**Improving a Three-Helix Minibinder Against a Helical Bacterial Protein**

The target is a DUF2383 domain-containing protein from the bacterium Planctobacterium marinum; the sequence used may be one domain of it.

Target sequence: MNESISNKAEYIFVQRLQEVCKHLSSFYSNAAAHASTYMLRTHMQAFNSVMREAVESLLPFQSNRLKLSEQNNDALCKVESAYKEQQSQLSQLPTTAWVMDSNKRLREFLALLRKLTQAQEDKLLRYVLSDITAQLQLKHDQLLEKLNRQQDRFPASVN

The site is a helical surface running from R114 to E145. Y127 lies at its center. Basic residues R114, K123 and R126 lie toward one end, acidic residues D131, D141 and E145 toward the other, and A134 and L138 offer small greasy patches between the charges.

The binder is a minibinder of 82 residues, which meets this surface with its helices 1 and 3.

Starting sequence: MDLYKLAKRNGKRAKEIFKHRLKRKGLEDDPEAKEFLKTMNIRFDSALKKLKKAEDDGDDEEAIDDALDEIFSLWFAMWDYF

The predicted pose of the binder on its target:
Amino acid sequence: MNESISNKAEYIFVQRLQEVCKHLSSFYSNAAAHASTYMLRTHMQAFNSVMREAVESLLPFQSNRLKLSEQNNDALCKVESAYKEQQSQLSQLPTTAWVMDSNKRLREFLALLRKLTQAQEDKLLRYVLSDITAQLQLKHDQLLEKLNRQQDRFPASVN
Amino acid sequence: MDLYKLAKRNGKRAKEIFKHRLKRKGLEDDPEAKEFLKTMNIRFDSALKKLKKAEDDGDDEEAIDDALDEIFSLWFAMWDYF
Repeated sequence: MNESISNKAEYIFVQRLQEVCKHLSSFYSNAAAHASTYMLRTHMQAFNSVMREAVESLLPFQSNRLKLSEQNNDALCKVESAYKEQQSQLSQLPTTAWVMDSNKRLREFLALLRKLTQAQEDKLLRYVLSDITAQLQLKHDQLLEKLNRQQDRFPASVN
Repeated sequence: MDLYKLAKRNGKRAKEIFKHRLKRKGLEDDPEAKEFLKTMNIRFDSALKKLKKAEDDGDDEEAIDDALDEIFSLWFAMWDYF
């Protein structure tokens, strides 16, 4: 009985989100090292900083026992797995390819963060999550603007 | 963690994102977008004043909740505009 319960994945929301942010931080740190331009390196470093700040801002909530639904955890796992796969490919892909893919993954993560933020009943946690989401969205939008100036190299960034 | 300061910062960030998206889409001079932003500024400032007053008046929990919900709804309204 207890073993079947312990074998069922229990997804503590705050702890799980911190784990995902740590993996994204690792990705953006490595992406900065592989960036072909100063502009891209600076933006990857900014994404890394937002992810590290997110982990830190969630520390006061680590004892929170709020569970993730299976659906939301599956969505987080998909984002996390995509970033892990992409990280292993950074040295093998041209800059255009991995930047375009990471922009797609970040849009997916931002959409999920908005959903998770909207669902929070804890007002303080909801505002911490909205702040994380806003910081990340702003850095994403700034990158898209700079990529639009180079439209011929990054056609997906127009969106 | 200071709730008033966090709510104020969230509102500022949402407005910054909205303005950035207006610029990116070439809509800085669009009359509808300008009116929307004006309305958001008025409602945000009003909701922040209500939050501060509710805290100063002995932490009126219902008034605090109402102000926080309005600020949060403004956050989503600006994000969903596009």

Every structure and every outcome described here is computed from modelled complexes; none is measured in the laboratory. Each mutant is built on the incumbent, the best design so far, and is compared with it.

The first mutant carries R9I, D69N and F72A, and its predicted affinity decreases sharply. In the incumbent, R9 on helix 1 forms a salt bridge with the target's D131, D69 on helix 3 pairs with K123 and R126, and F72, one turn along, packs against T117, Q118, R126 and Y127. The mutant's interface is not modelled reliably, so its new contacts are unknown. A likely reason for the loss is that two charged partners and an aromatic ring disappear together. The incumbent stays.

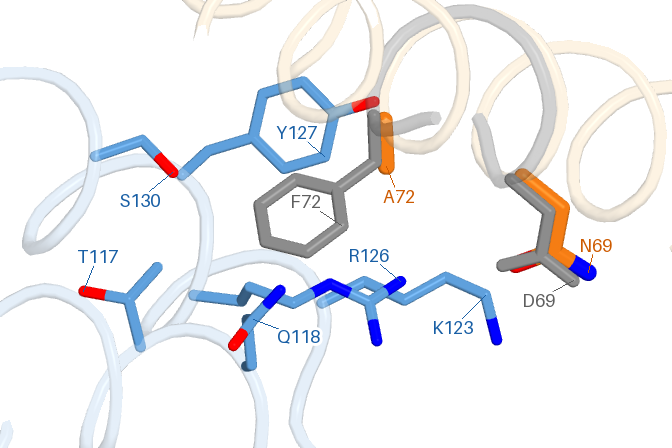
F72A and D69N with target residues T117, Q118, K123, R126, Y127 and S130; the old side chains are gray, the new ones orange and the target's residues blue. Here and below, any dashes link polar atoms that lie close in one sampled model; the text counts only contacts that most of the models share.

The next mutant combines L6Y, N10L and W75Y. Predicted binding is reduced, and the incumbent is kept. On helix 1, L6 packs on the target's Y127, V128 and D131, while N10 hydrogen-bonds to S130 and to the backbone of Y127. On helix 3, W75 covers S130 and T133. Losing N10's polar side chain may cost those hydrogen bonds, but the mutant has no dependable model, and the three changes cannot be separated.

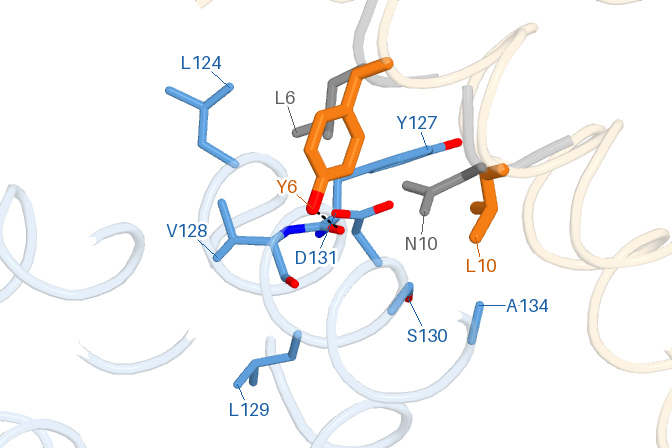
N10L and L6Y with target residues L124, Y127, V128, L129, S130, D131 and A134.

A7L, N10D and F72M come together in another mutant, whose predicted affinity falls sharply; none of them is carried forward. A7 is a small helix 1 residue resting on the target's Y127, N10 bonds beside it, and F72 packs on the same tyrosine from helix 3. The model does not settle on an interface. One plausible cause is charge: N10D puts an acid in a region that already holds the target's D131.

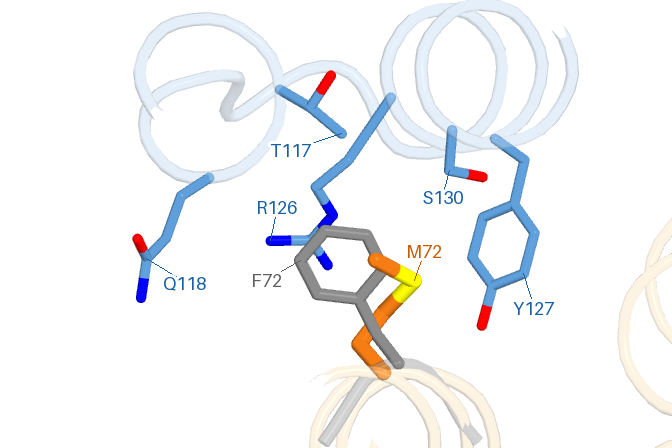
F72M, laid onto the earlier design's pose, with target residues T117, Q118, R126, Y127 and S130.

In the mutant with E16R, R21Q and F72Y, predicted binding is reduced, so the incumbent remains. Here the new contacts can be seen. R16 packs on the target's L138, as E16 did. Q21 keeps a hydrogen bond to D141 but loses R21's salt bridge with it and its contacts with Q137. Y72 still packs on T117, R126 and Y127, though no longer on Q118. Elsewhere, L68, W75 and F76 each give up a contact, while D65 gains a salt bridge with K123. The lost charge pair at position 21 probably contributes.

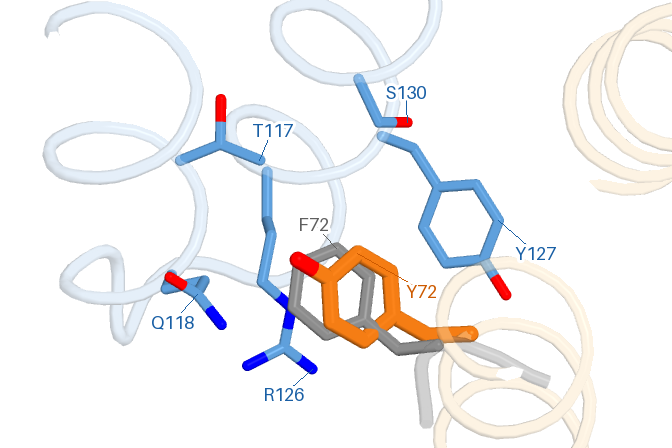
F72Y with target residues T117, Q118, R126, Y127 and S130.

R13F, D65Y and L68K make up the next mutant, and predicted affinity drops sharply, leaving the incumbent in place. R13 on helix 1 forms a salt bridge with the target's D131 and packs on A134 and Q135. On helix 3, D65 packs on K123, and L68 packs on K123 and Y127. No trustworthy interface is available for the mutant. L68K probably hurts, since it sets a positive charge against the positive K123.

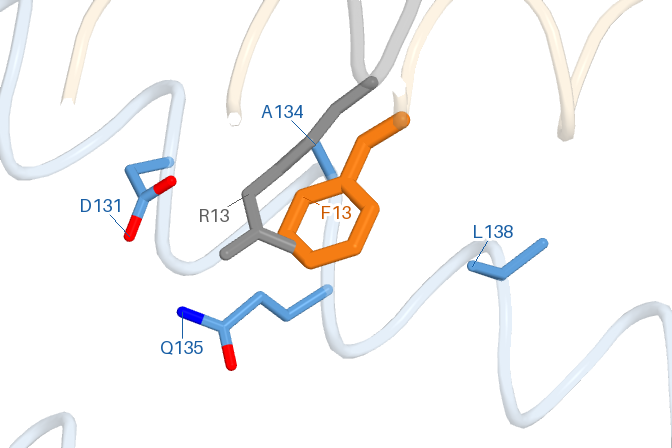
R13F with target residues D131, A134, Q135 and L138.

M1L, R21Y and L68F are tried together. Predicted binding is reduced and the incumbent holds. M1, in the loop before helix 1, packs on the target's L124 and V128; R21 pairs with D141 and bonds to Q137; L68 sits on K123 and Y127. The new side chains cannot be placed with confidence. R21Y removes the positive charge that faces D141, which is a reasonable suspect, while the other two swap one greasy side chain for another.

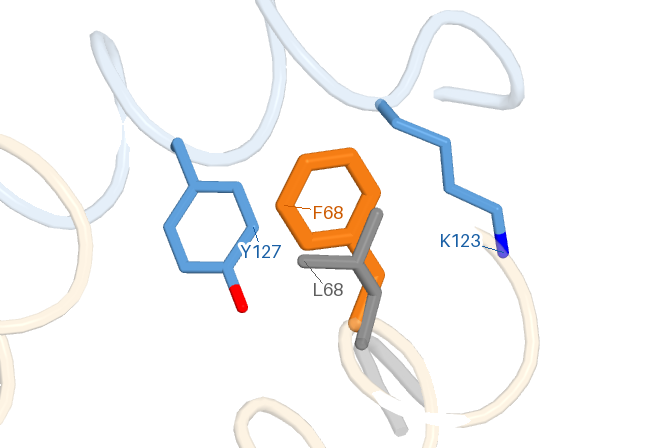
L68F with target residues K123 and Y127.

With N10Q, R24F and F72E, predicted binding is essentially unchanged, and the incumbent is retained. Q10 still packs on the target's Y127 but loses N10's hydrogen bonds. F24 gives up R24's salt bridge with D141 and packs on E145 and N148 instead. E72 trades the ring's packing for a salt bridge with R126. H20 and D65 gain contacts, while M1, D69 and W75 each lose one. The gains and losses appear to balance, and E72 shows one way to do so: an acid can use the basic R126.

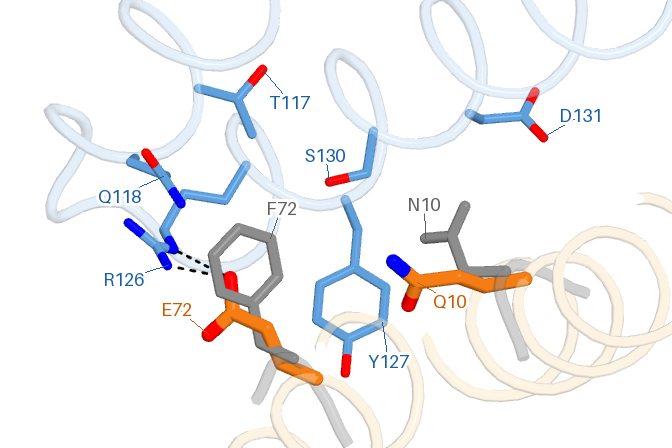
F72E and N10Q with target residues T117, Q118, R126, Y127, S130 and D131.

Another mutant joins M1E, L3Q and N10D, and its predicted affinity decreases sharply. The incumbent is unaltered. M1 packs on the target's L124 and V128, L3 at the start of helix 1 only grazes L124, and N10 bonds around Y127 and S130. The mutant's contacts remain unresolved. The likely trouble is polarity, as two greasy residues facing a greasy patch become charged or polar, and N10D again adds an acid near D131.

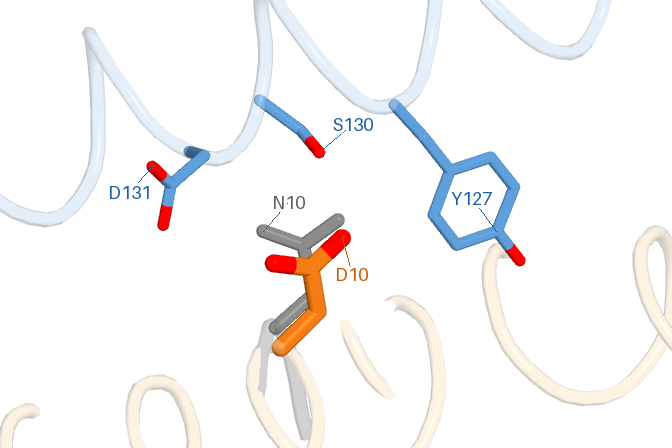
N10D, laid onto the earlier design's pose, with target residues Y127, S130 and D131.

L6K, R24Q and D80E form the next mutant. Predicted binding is strongly reduced, and the incumbent stands. L6 lies on the target's Y127, V128 and D131; R24, farther down helix 1, pairs with D141; D80, near the end of helix 3, pairs with R114. The modelled interface is too uncertain to read. R24Q removes a charge that D141 can use, a probable part of the loss. D80E keeps its charge, so charge alone gives no reason to blame it.

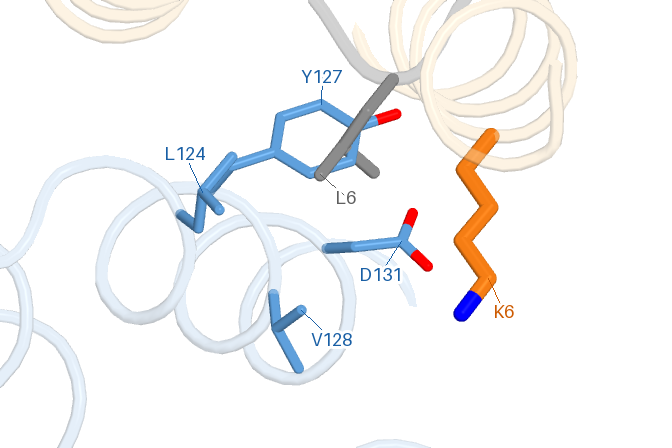
L6K with target residues L124, Y127, V128 and D131.

For A7S, R13Q and F76Y, predicted affinity decreases, and the changes are dropped. A7 touches the target's Y127, R13 pairs with D131, and F76 on helix 3 packs on R114 and Q118. The new contacts are not defined. R13Q takes away the charge opposite D131, a possible reason, though the other changes may matter as much.

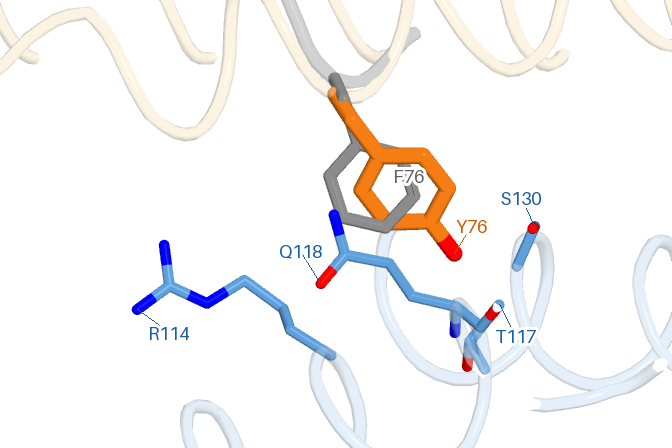
F76Y with target residues R114, T117, Q118 and S130.

The mutant with L3E, F76L and D80M has sharply reduced predicted binding, so the incumbent is kept. L3 lies near the target's L124, while F76 and D80 both work on R114, one by packing and the other by a salt bridge. There is no reliable view of the replacements. D80M leaves R114 without its acidic partner, which probably weakens this end of the site.

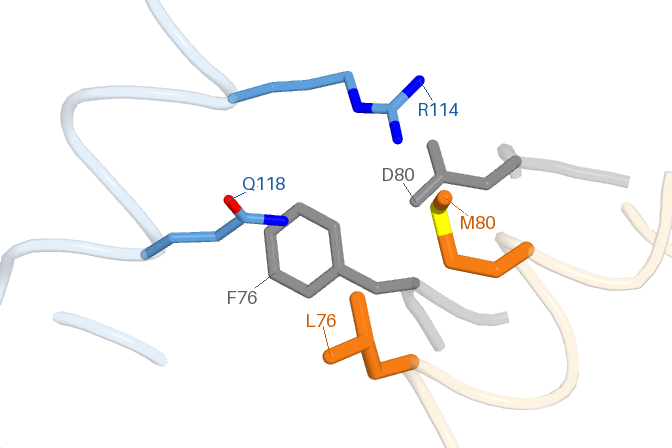
F76L and D80M with target residues R114 and Q118.

R9K, R13D and F76W come next; predicted binding is improved, and this mutant becomes the incumbent with all three changes. K9 keeps the salt bridge with the target's D131 and also packs on it. W76 packs on R114 and Q118, as F76 did, with a larger aromatic surface that may help. D13 is the puzzle: it places an acid near the acidic D131, yet it packs on A134 and L138 and hydrogen-bonds to Q135. The contacts do not show which change brings the gain.

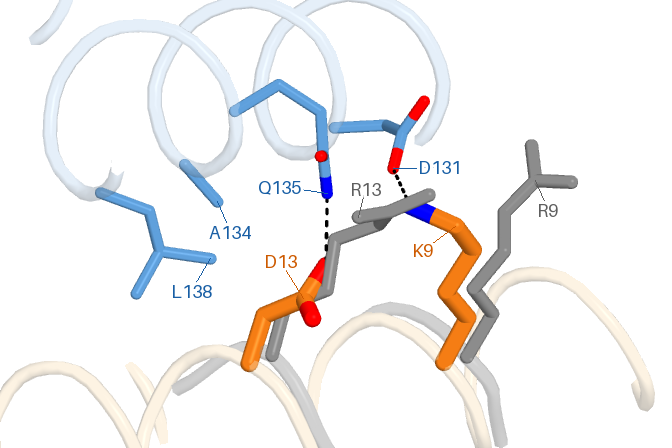
R13D and R9K with target residues D131, A134, Q135 and L138.

On this new incumbent, N10L, F72L and W79L are combined, and predicted affinity falls sharply. The changes are not kept. N10 now packs on the target's Y127 and S130, F72 on T117, R126 and Y127, and W79 on R114, T133, A134 and Q137. The mutant's interface cannot be modelled with confidence. Two aromatic rings are lost at once, and the smaller leucines probably cover less of the target.

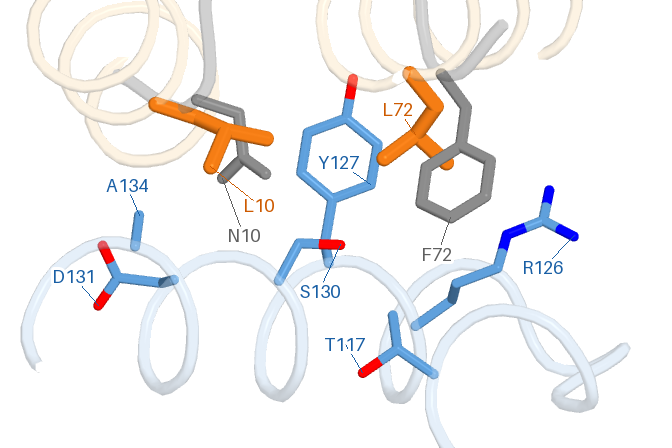
F72L and N10L with target residues T117, R126, Y127, S130, D131 and A134.

D13N, I17A and D65Q give a mutant whose predicted binding is reduced, and the incumbent remains. N13 makes only faint contact with the target's Q135 and L138, losing D13's hydrogen bond. A17 reaches L138 but no longer A134 or Q137, as expected of a smaller side chain. Q65 packs on K123 without D65's salt bridge. K9 also swaps its pairing with D131 for one with the target's E53, while L6 and A7 gain backbone hydrogen bonds to Y127.

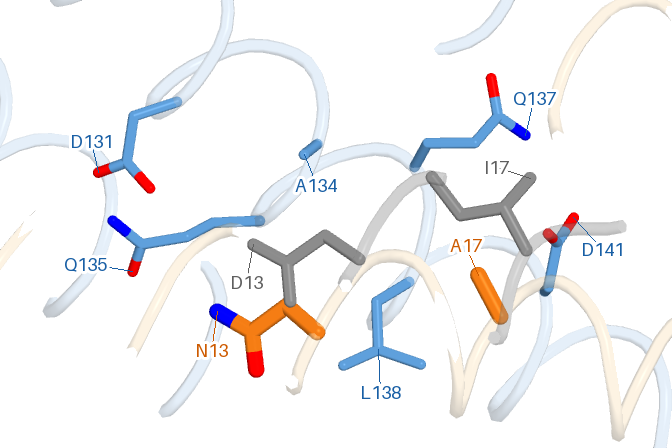
D13N and I17A with target residues D131, A134, Q135, Q137, L138 and D141.

N10L, I17V and W79L are then made together, and predicted affinity decreases sharply, so the incumbent is unchanged. I17 fills the space over the target's A134, Q137 and L138, and W79 packs nearby. No firm model shows the replacements. Both I17V and W79L shrink greasy side chains, which probably costs packing, but the mutant does not separate them from N10L.

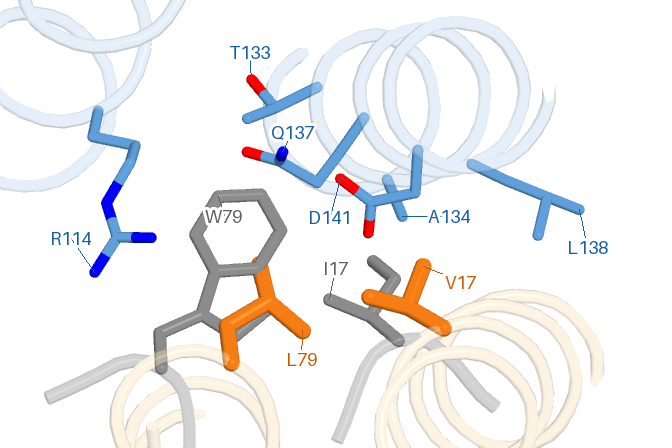
I17V and W79L with target residues R114, T133, A134, Q137, L138 and D141.

The mutant bearing R24G, L68G and D69Y shows a large drop in predicted binding, and the incumbent is kept. R24 now packs on the target's L144, L68 on K123 and Y127, and D69 holds salt bridges with K123 and R126. The new interface is unresolved. Glycine has no side chain to pack, and D69Y removes the acid facing two basic residues, so a loss is understandable.

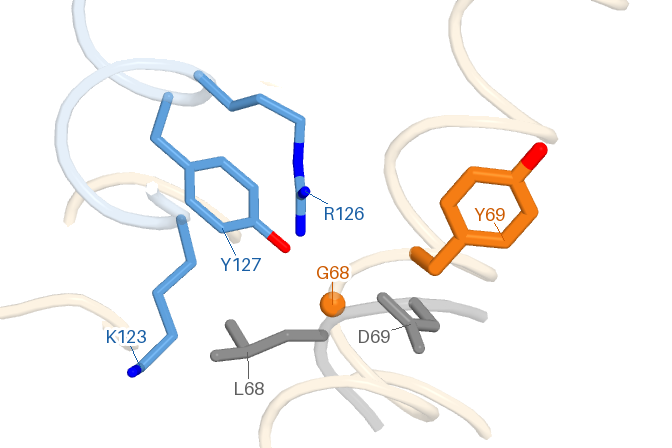
L68G and D69Y with target residues K123, R126 and Y127.

M1P, N10L and H20K are combined in the next mutant. Predicted affinity increases greatly, and it becomes the incumbent with all three changes. P1 hardly touches the target's L124, less than M1 did. L10 packs on Y127 and S130, just as N10 did. K20 packs on D141 and replaces H20's hydrogen bond to E145 with a salt bridge, a likely help because lysine brings a positive charge to an acidic patch. L3 and W75 gain packing, while R21 loses its salt bridge with D141 and K9 some packing. The share due to each change is unknown.

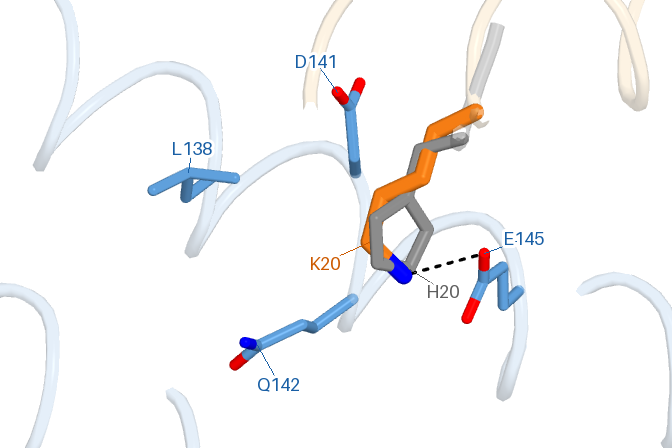
H20K with target residues L138, D141, Q142 and E145.

That last incumbent is the best design overall, with predicted affinity far above the start. It differs from the starting design by M1P, R9K, N10L, R13D, H20K and F76W.

Final sequence: PDLYKLAKKLGKDAKEIFKKRLKRKGLEDDPEAKEFLKTMNIRFDSALKKLKKAEDDGDDEEAIDDALDEIFSLWWAMWDYF

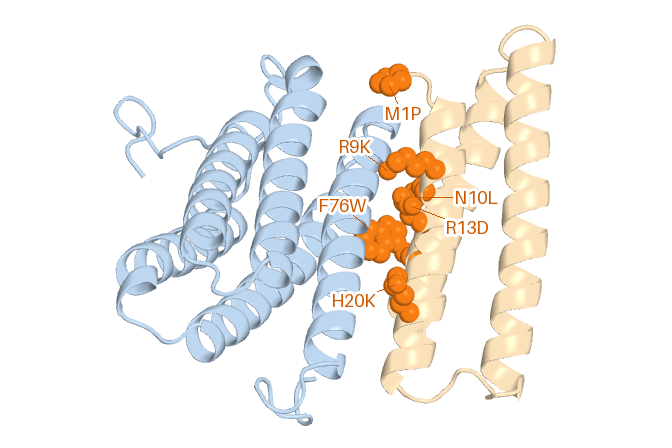
The whole final complex, with the target in pale blue, the binder in pale orange and the side chains that differ from the start as orange spheres.

What the predictions favor is a binder that matches the target's charges at both ends and covers the middle with greasy and aromatic side chains. Toward the basic end, positions 69 and 80 carry acids that pair with K123, R126 and R114. Mutants that lose either acid fare much worse, though always alongside other changes. Toward the acidic end, lysine suits positions 9 and 20, facing D131 and E145, and arginine at 24 faces D141. Phenylalanine at 24 breaks even in one combination, so that arginine is not strictly required.

In the middle, leucines at 6 and 68 and isoleucine at 17 fit around Y127, A134 and L138; every replacement tried there, whether polar, smaller or aromatic, belongs to a mutant that does worse. On helix 3, tryptophan is favored at 76 and 79, and both mutants with W79L lose heavily. Phenylalanine is the safest choice at 72, although glutamate, which can pair with R126, holds even once.

Position 10 warns against judging a change by its company: leucine appears in three losing mutants and then in the best design. Aspartate there appears only in heavy losses, so an acid beside D131 looks unwise, yet D13 sits close to D131 in the best design, and the contacts do not fully explain why. The things to avoid are stripping charge from the salt bridges, trimming the large side chains over the middle, and placing lysine at 6 or 68.